# Side-chain changes in a nanobody directed at a PqqD family protein

The starting design is a 123-residue nanobody modelled against a PqqD family protein, with its framework on a helical surface and its CDR3 along neighbouring loops and a strand.

Target: MSPSASTHTPGPGRPVRLPIGKLPFVGVRRDGQLGFWVLPPQAEDADLRLAGRTYAAWFLLYAEVNGQAAARDLLDRIEREMPSRYARLDRAFLAEIGDRGYALSAA

Starting design: DVQLVESGGGLVQPGGSLRLSCAASGRTSSIVIMGWFRQAPGKEREFIGAIDVEDGIIYYALSEYGRFTISRDNSKNTLYLQMNSLRPEDTAVYYCAAVAFAYRRGSYNNIYWGQGTLVTVSS

Predicted complex (target, then binder):
């Protein structure tokens, strides 16, 4: 069957993609280049574990909409920009997506 | 800043329907995606679906096929979730979320969450 039958069946017409730039951790770095792990400043007492899981939810949305190959490519880009200055956030993100089958490359 | 307020939750019998609303206020022109999530007791927050604000394309989680419908009133910055054929396992706090970009300072998108509205499906 065609690739369009491998994920969701409902929906208006053609396959669509979620643009990568709409993800909350994708942004423009200070040097003007696109970054794939650009996090807003976190408050000193922020719940970094919850923040990481929140960003994981948006990664998983991207994966569901764009497919596994696109999600793997995005994760590879994220990995190259880790660690952020928020190690607990990074770890929570990776744990959450890992529980859904998205692990870092076999390191 | 963006504020999100959910409403429409309540107690409903199995097989019933509810329509949830999420009113956005503040810097709503910066919103690029709005979506619905839910969290059942003892479970992790779960994605339901989202709408791209600019083109109106709607994305649904595979697990929510057929019973839930997302729509948006652009003129009122209000996101809706129509839930039909409700089951006890749909009992959860339902959250509205929005992704909005922040201008300047290394440009990044912010996530905003509502406080949630409780849906209880019980006979």
């Amino acid at each position: 069957m065609s690739p369009s039958a491998s994920t969701h069946t409902p929906g208006p017409g053609r396959p669509v993609r979620l643009p990568i730039g709409k993800l909350p951790f994708v942004g423009v770095r200070r040097d003007g280049q696109l970054g794939f792990w650009v996090l807003p400043p976190q408050a000193e007492d922020a719940d970094l574990r919850l923040a990481g899981r929140t960003y994981a939810a948006w990664f998983l949305l991207y994966a569901e909409v764009n497919g596994q190959a696109a999600a793997r490519d995005l994760l590879d880009r994220i990995e190259r920009e880790m660690p952020s200055r928020y190690a607990r956030l990074d770890r929570a993100f990776l744990a959450e997506i890992g529980d859904r089958g998205y692990a870092l490359s076999a390191a | 800043d963006v504020q999100l307020v959910e409403s429409g939750g309540g107690l409903v019998q199995p097989g019933g329907s509810l329509r949830l609303s999420c009113a956005a206020s503040g810097r709503t022109s910066s919103i690029v995606i709005m979506g619905w999530f839910r969290q059942a007791p003892g479970k992790e927050r779960e994605f339901i679906g989202a709408i791209d604000v600019e083109d109106g394309i709607i994305y649904y989680a595979l697990s929510e096929y057929g019973r839930f419908t997302i729509s948006r009133d652009n003129s009122k910055n209000t996101l809706y979730l129509q839930m039909n054929s409700l089951r006890p396992e749909d009992t959860a706090v339902y959250y509205c979320a929005a992704v909005a970009f922040a201008y300047r300072r290394g440009s990044y998108n912010n996530i905003y969450w509502g406080q949630g509205t409780l849906v209880t499906v019980s006979s």

All structures and binding outcomes here are predictions, with no experimental measurements behind them. Numbering is sequential along each chain.

Binder Phe37, Phe47 and Trp113 cover target Thr54, Ala57, Trp58 and Leu61. Binder Asp52 and Glu54 form salt bridges with target Lys22, as binder Glu44 does with target Arg53. Each mutant derives from, and is compared with, the best design so far, called the working design. Changed residues are always the binder's, and their contact partners the target's.

## p.Tyr59Glu

CDR2 Tyr59 lies against Val16, Arg17, Leu18 and Val65 and hydrogen-bonds to the Arg17 backbone. Predicted engagement of the target by the glutamate mutant wanes. No reliable pose emerges, but a carboxylate probably suits this largely nonpolar patch poorly.

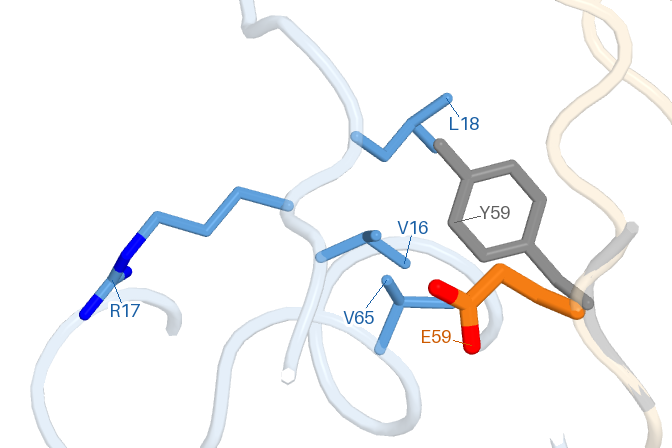
p.Tyr59Glu is overlaid on the earlier pose, with the old side chain gray, the new orange, and target Val16, Arg17, Leu18 and Val65 blue. These views use one predicted model apiece and draw its polar contacts as dashes; the discussion ignores those that don't recur across predictions.

## p.Val99Ile and p.Tyr103Ser

Here two CDR3 changes are examined: Val99 touches Pro24 and Trp58, while Tyr103 has no consistent partner. Modelled binding is essentially unaffected. The pose is uncertain, neither change is isolated, and neither is kept.

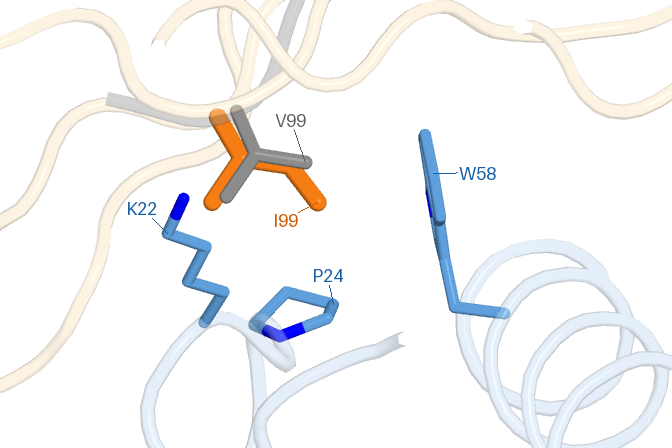
p.Val99Ile appears with target Lys22, Pro24 and Trp58.

## p.Gly106Ser

CDR3 Gly106 only grazes Val28 and Arg29. Predicted affinity after the change to serine is reduced, and the pose is unresolved. Such slight contacts do not explain the loss, though the loop may need glycine's flexibility to sit this way.

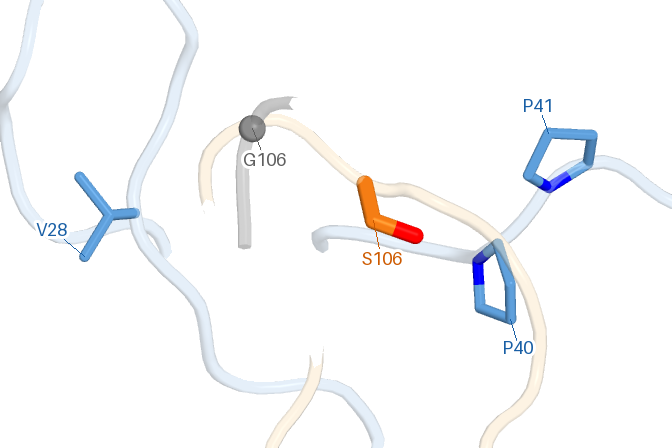
p.Gly106Ser is overlaid on the earlier pose beside target Val28, Pro40 and Pro41.

## p.Ile111Trp

CDR3 Ile111 nestles among Pro24, Thr54, Tyr55 and Trp58. The tryptophan mutant is expected to bind worse. It cannot be placed reliably; an indole may be too large for this recess.

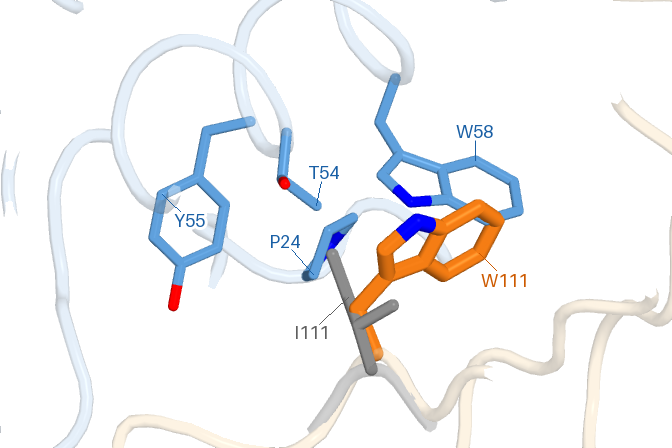
p.Ile111Trp is overlaid on the earlier pose among target Pro24, Thr54, Tyr55 and Trp58.

## p.Ala50Leu

CDR2 Ala50 just reaches Leu61. Computed affinity with leucine turns out lower. No dependable pose shows why, although a branched side chain may fit awkwardly in this arrangement.

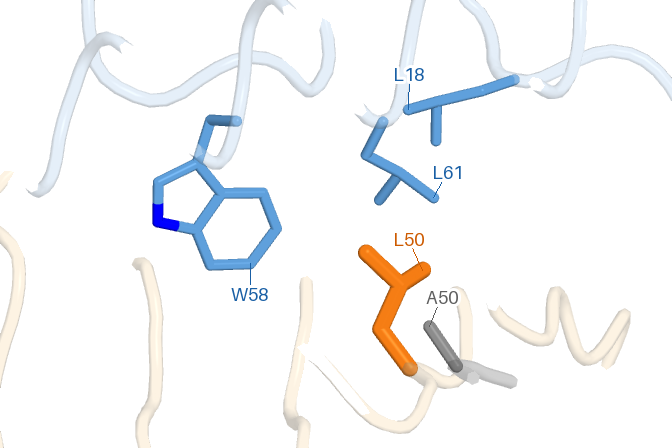
p.Ala50Leu appears with target Leu18, Trp58 and Leu61.

## p.Tyr108Ala

CDR3 Tyr108 rests on Val38, Pro40 and Pro41. Modelled engagement by the alanine mutant weakens, and its placement is uncertain. Aromatic rings stack well on prolines, and a methyl group probably cannot replace that surface.

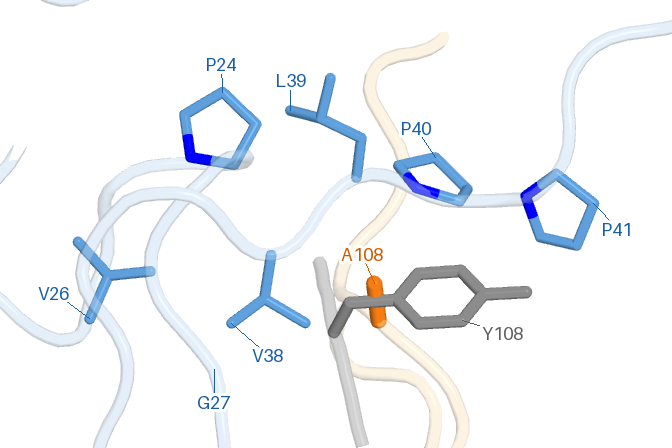
p.Tyr108Ala is overlaid on the earlier pose near target Pro24, Val38, Pro40 and Pro41.

## p.Gly106Arg and p.Ile111Phe

Here Gly106, skimming Val28 and Arg29, changes together with Ile111, seated among Pro24, Thr54, Tyr55 and Trp58. Predicted binding is about the same. The nanobody adopts a different pose, however, with Phe111 against Leu61 and Glu64 and Arg106 brushing Asp99. The result therefore does not show that the original sites accept larger residues. The starting design remains the working design.

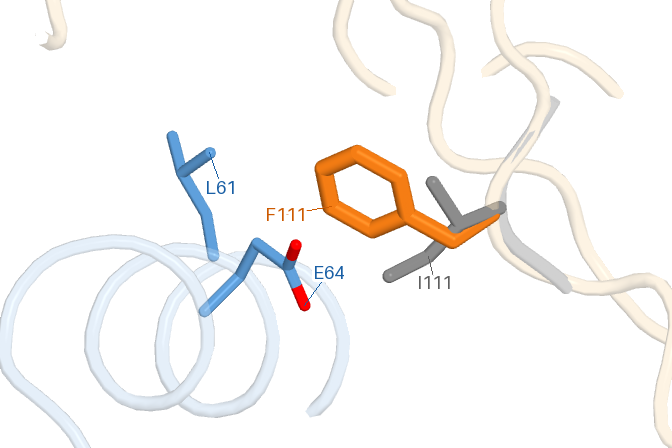
p.Ile111Phe appears with target Leu61 and Glu64, the old binder overlaid on the new pose.

## p.Arg105Gly and p.Ser107Gly

In CDR3, Arg105 has no stable partner, while Ser107 touches Val28 and shares a backbone-to-backbone hydrogen bond with it. Predicted affinity after both become glycine is improved.

The pose shifts. Gly107 keeps the bond to Val28, and the Gly105 backbone bonds to Arg30. Binder Arg45 now meets target Leu50, while binder Glu44 gains a salt bridge with target Arg49 and escapes the like charge of target Glu96. Added flexibility may let the nanobody settle more comfortably, although neither change can be credited alone. Both enter the working design.

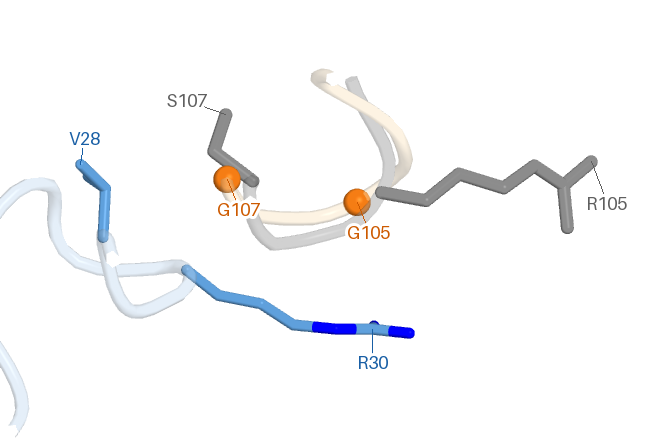
p.Arg105Gly and p.Ser107Gly appear with target Val28 and Arg30.

## p.Ala50Met

In the shifted pose, Ala50 contacts Trp58. The methionine mutant is predicted to bind far better. Met50 reaches Leu18, Trp58 and Leu61, and binder Tyr103 gains contact with Val28. A flexible, unbranched chain plausibly fills this hydrophobic space in a way leucine cannot, though leucine was tested before the pose shifted. The change is kept.

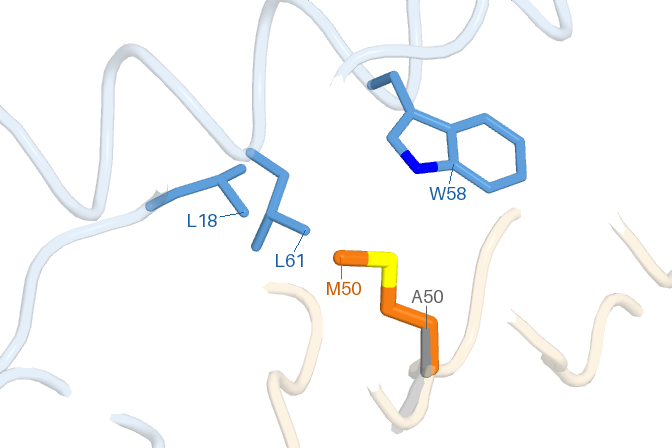
p.Ala50Met appears with target Leu18, Trp58 and Leu61.

## p.Ile58Thr

Binder Ile58, in CDR2, makes only glancing contact with Pro10. Computed affinity with threonine turns out higher. Thr58 has no lasting partner, so local contacts do not explain the gain. The effect may be indirect: binder Asn109 gains a hydrogen bond to the Pro24 backbone, and binder Asn110 meets Pro40. Thr58 joins the working design.

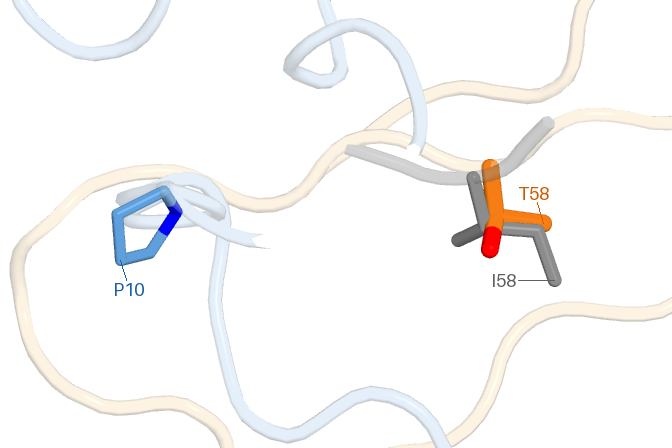
p.Ile58Thr appears with target Pro10.

## p.Asn109Tyr

CDR3 Asn109 leans on Pro24 and hydrogen-bonds to the backbones of Pro24 and Val26. Predicted engagement by the tyrosine mutant falls sharply, with no trustworthy pose. A bulky ring probably cannot reproduce the compact amide's bonding geometry.

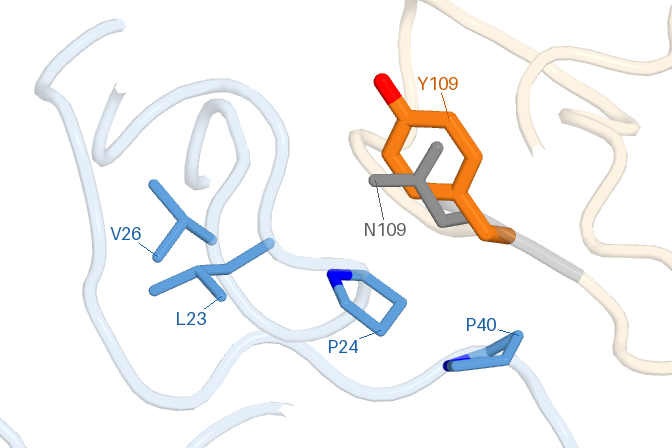
p.Asn109Tyr appears with target Leu23, Pro24, Val26 and Pro40.

## p.Val99Leu and p.Tyr108Phe

Here the changes involve Val99, against Pro24 and Trp58, and Tyr108, now against Val38, Leu39 and Pro40. Modelled binding is greatly diminished, and the pose is undetermined. Altered branching at position 99, loss of the hydroxyl at 108, or both could be responsible.

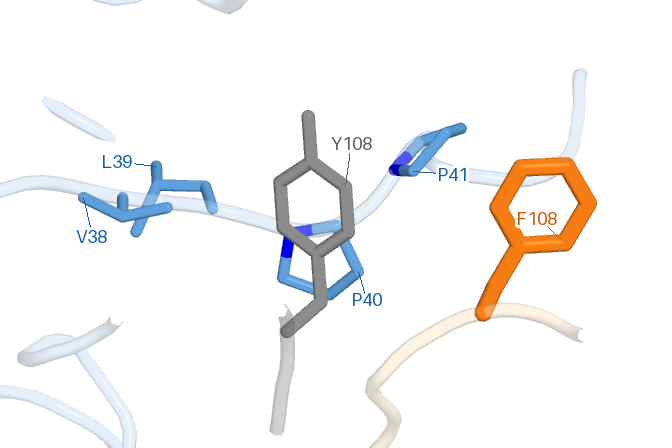
p.Tyr108Phe is overlaid on the earlier pose beside target Val38, Leu39, Pro40 and Pro41.

## p.Gly107Arg and p.Ile111Leu

Gly107 pairs with the Val28 backbone, and Ile111 now rests on Tyr55. Expected affinity after these changes is much reduced, and no clear pose forms. Arginine may crowd the strand pairing, or leucine may fit Tyr55 poorly; their effects cannot be separated.

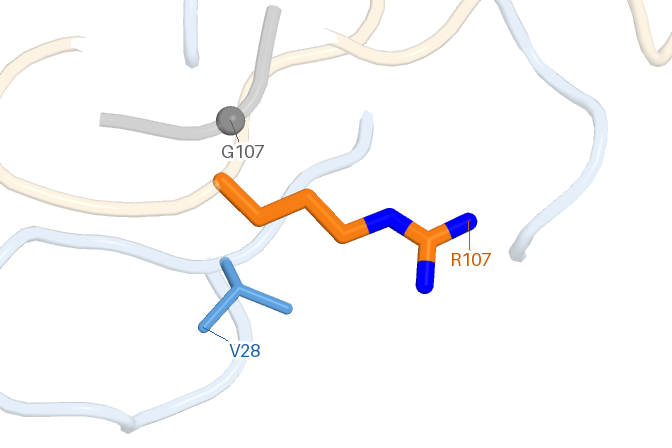
p.Gly107Arg appears with target Val28.

## p.Tyr108Arg

Tyr108, covering Val38, Leu39 and Pro40, is changed alone. The arginine mutant is predicted to bind far worse. Its placement is unreliable, but a charged group seems ill suited to this nonpolar loop.

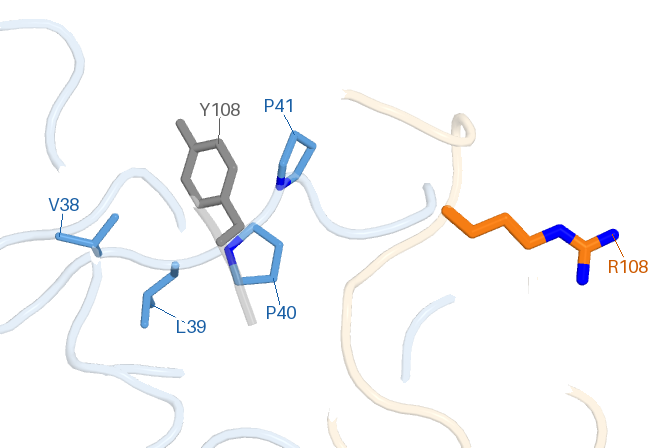
p.Tyr108Arg is overlaid on the earlier pose beside target Val38, Leu39, Pro40 and Pro41.

## p.Tyr108Met

Methionine replaces the same ring on Val38, Leu39 and Pro40. Computed affinity turns out far lower, again without a settled pose. Together with the alanine and arginine mutants, this suggests that hydrophobicity alone is insufficient and that tyrosine's flat ring, perhaps with its hydroxyl, matters.

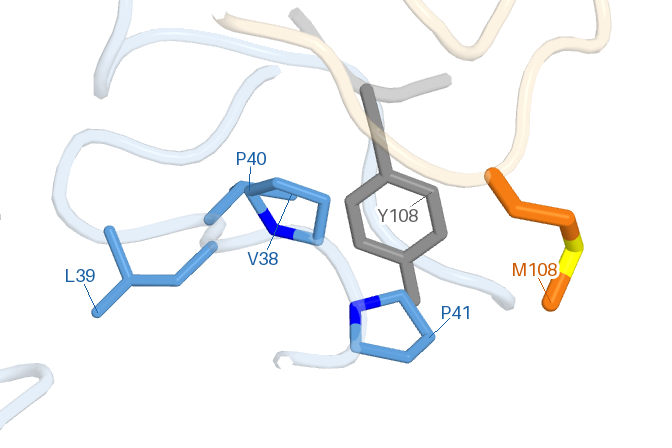
p.Tyr108Met is overlaid on the earlier pose beside target Val38, Leu39, Pro40 and Pro41.

## p.Met50Ala

Met50, which contacts Trp58 and Leu61 in the working design, reverts to alanine. Predicted engagement drops steeply. Ala50 retains only Trp58, and the pose shifts: binder Phe37 loses Trp58 as binder Ile33 gains it, and binder Asn109 trades its bond to the Pro24 backbone for one to Leu23. Methionine thus appears both to fill space and to steady the wider interface, and it is retained.

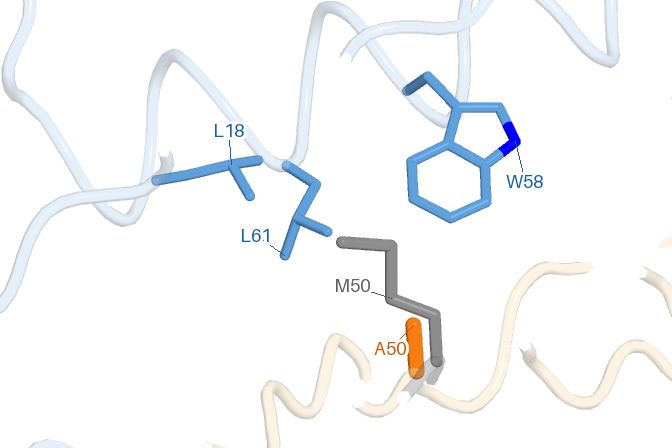
p.Met50Ala appears with target Leu18, Trp58 and Leu61.

## The final design and the target's preferences

The best design overall carries p.Ala50Met, p.Ile58Thr, p.Arg105Gly and p.Ser107Gly. It is predicted to bind far better than the starting design, and its interface is modelled with confidence.

Final design: DVQLVESGGGLVQPGGSLRLSCAASGRTSSIVIMGWFRQAPGKEREFIGMIDVEDGITYYALSEYGRFTISRDNSKNTLYLQMNSLRPEDTAVYYCAAVAFAYRGGGYNNIYWGQGTLVTVSS

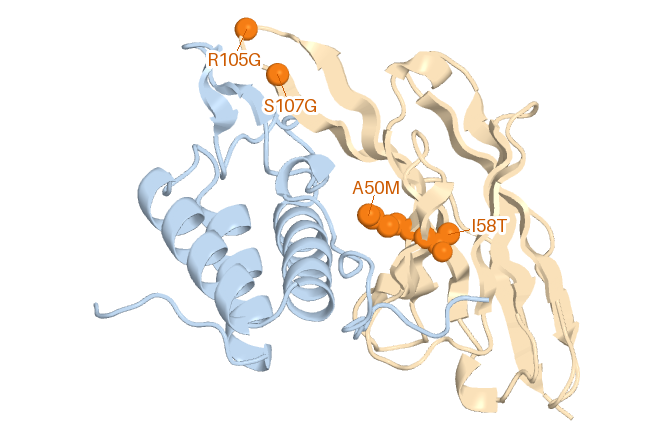
The final complex shows the target in pale blue, the binder in pale orange and the changed side chains as orange spheres.

The predictions favor a binder that covers the target helix around Trp58 and Leu61 with hydrophobic side chains, notably a flexible methionine at binder position 50 alongside Phe37, Phe47 and Val99. They favor tyrosine at 59 for target Leu18 and Val65, and at 108 for the loop from target Val38 to Pro40. Exposed target backbone is met by binder Asn109 and Gly107. Glycines at 105 and 107 are favored as a pair, and threonine at 58 seems to help indirectly. Acidic binder residues 44, 52 and 54 complement target Arg53 and Lys22, although no mutant tests them.

The predictions disfavor charge in place of either tyrosine, alanine or methionine at 108, serine at 106, and alanine or, in the starting pose, leucine at 50. Bulky rings at 109 or 111 are also best avoided, since they accompany either weaker predicted binding or a different pose.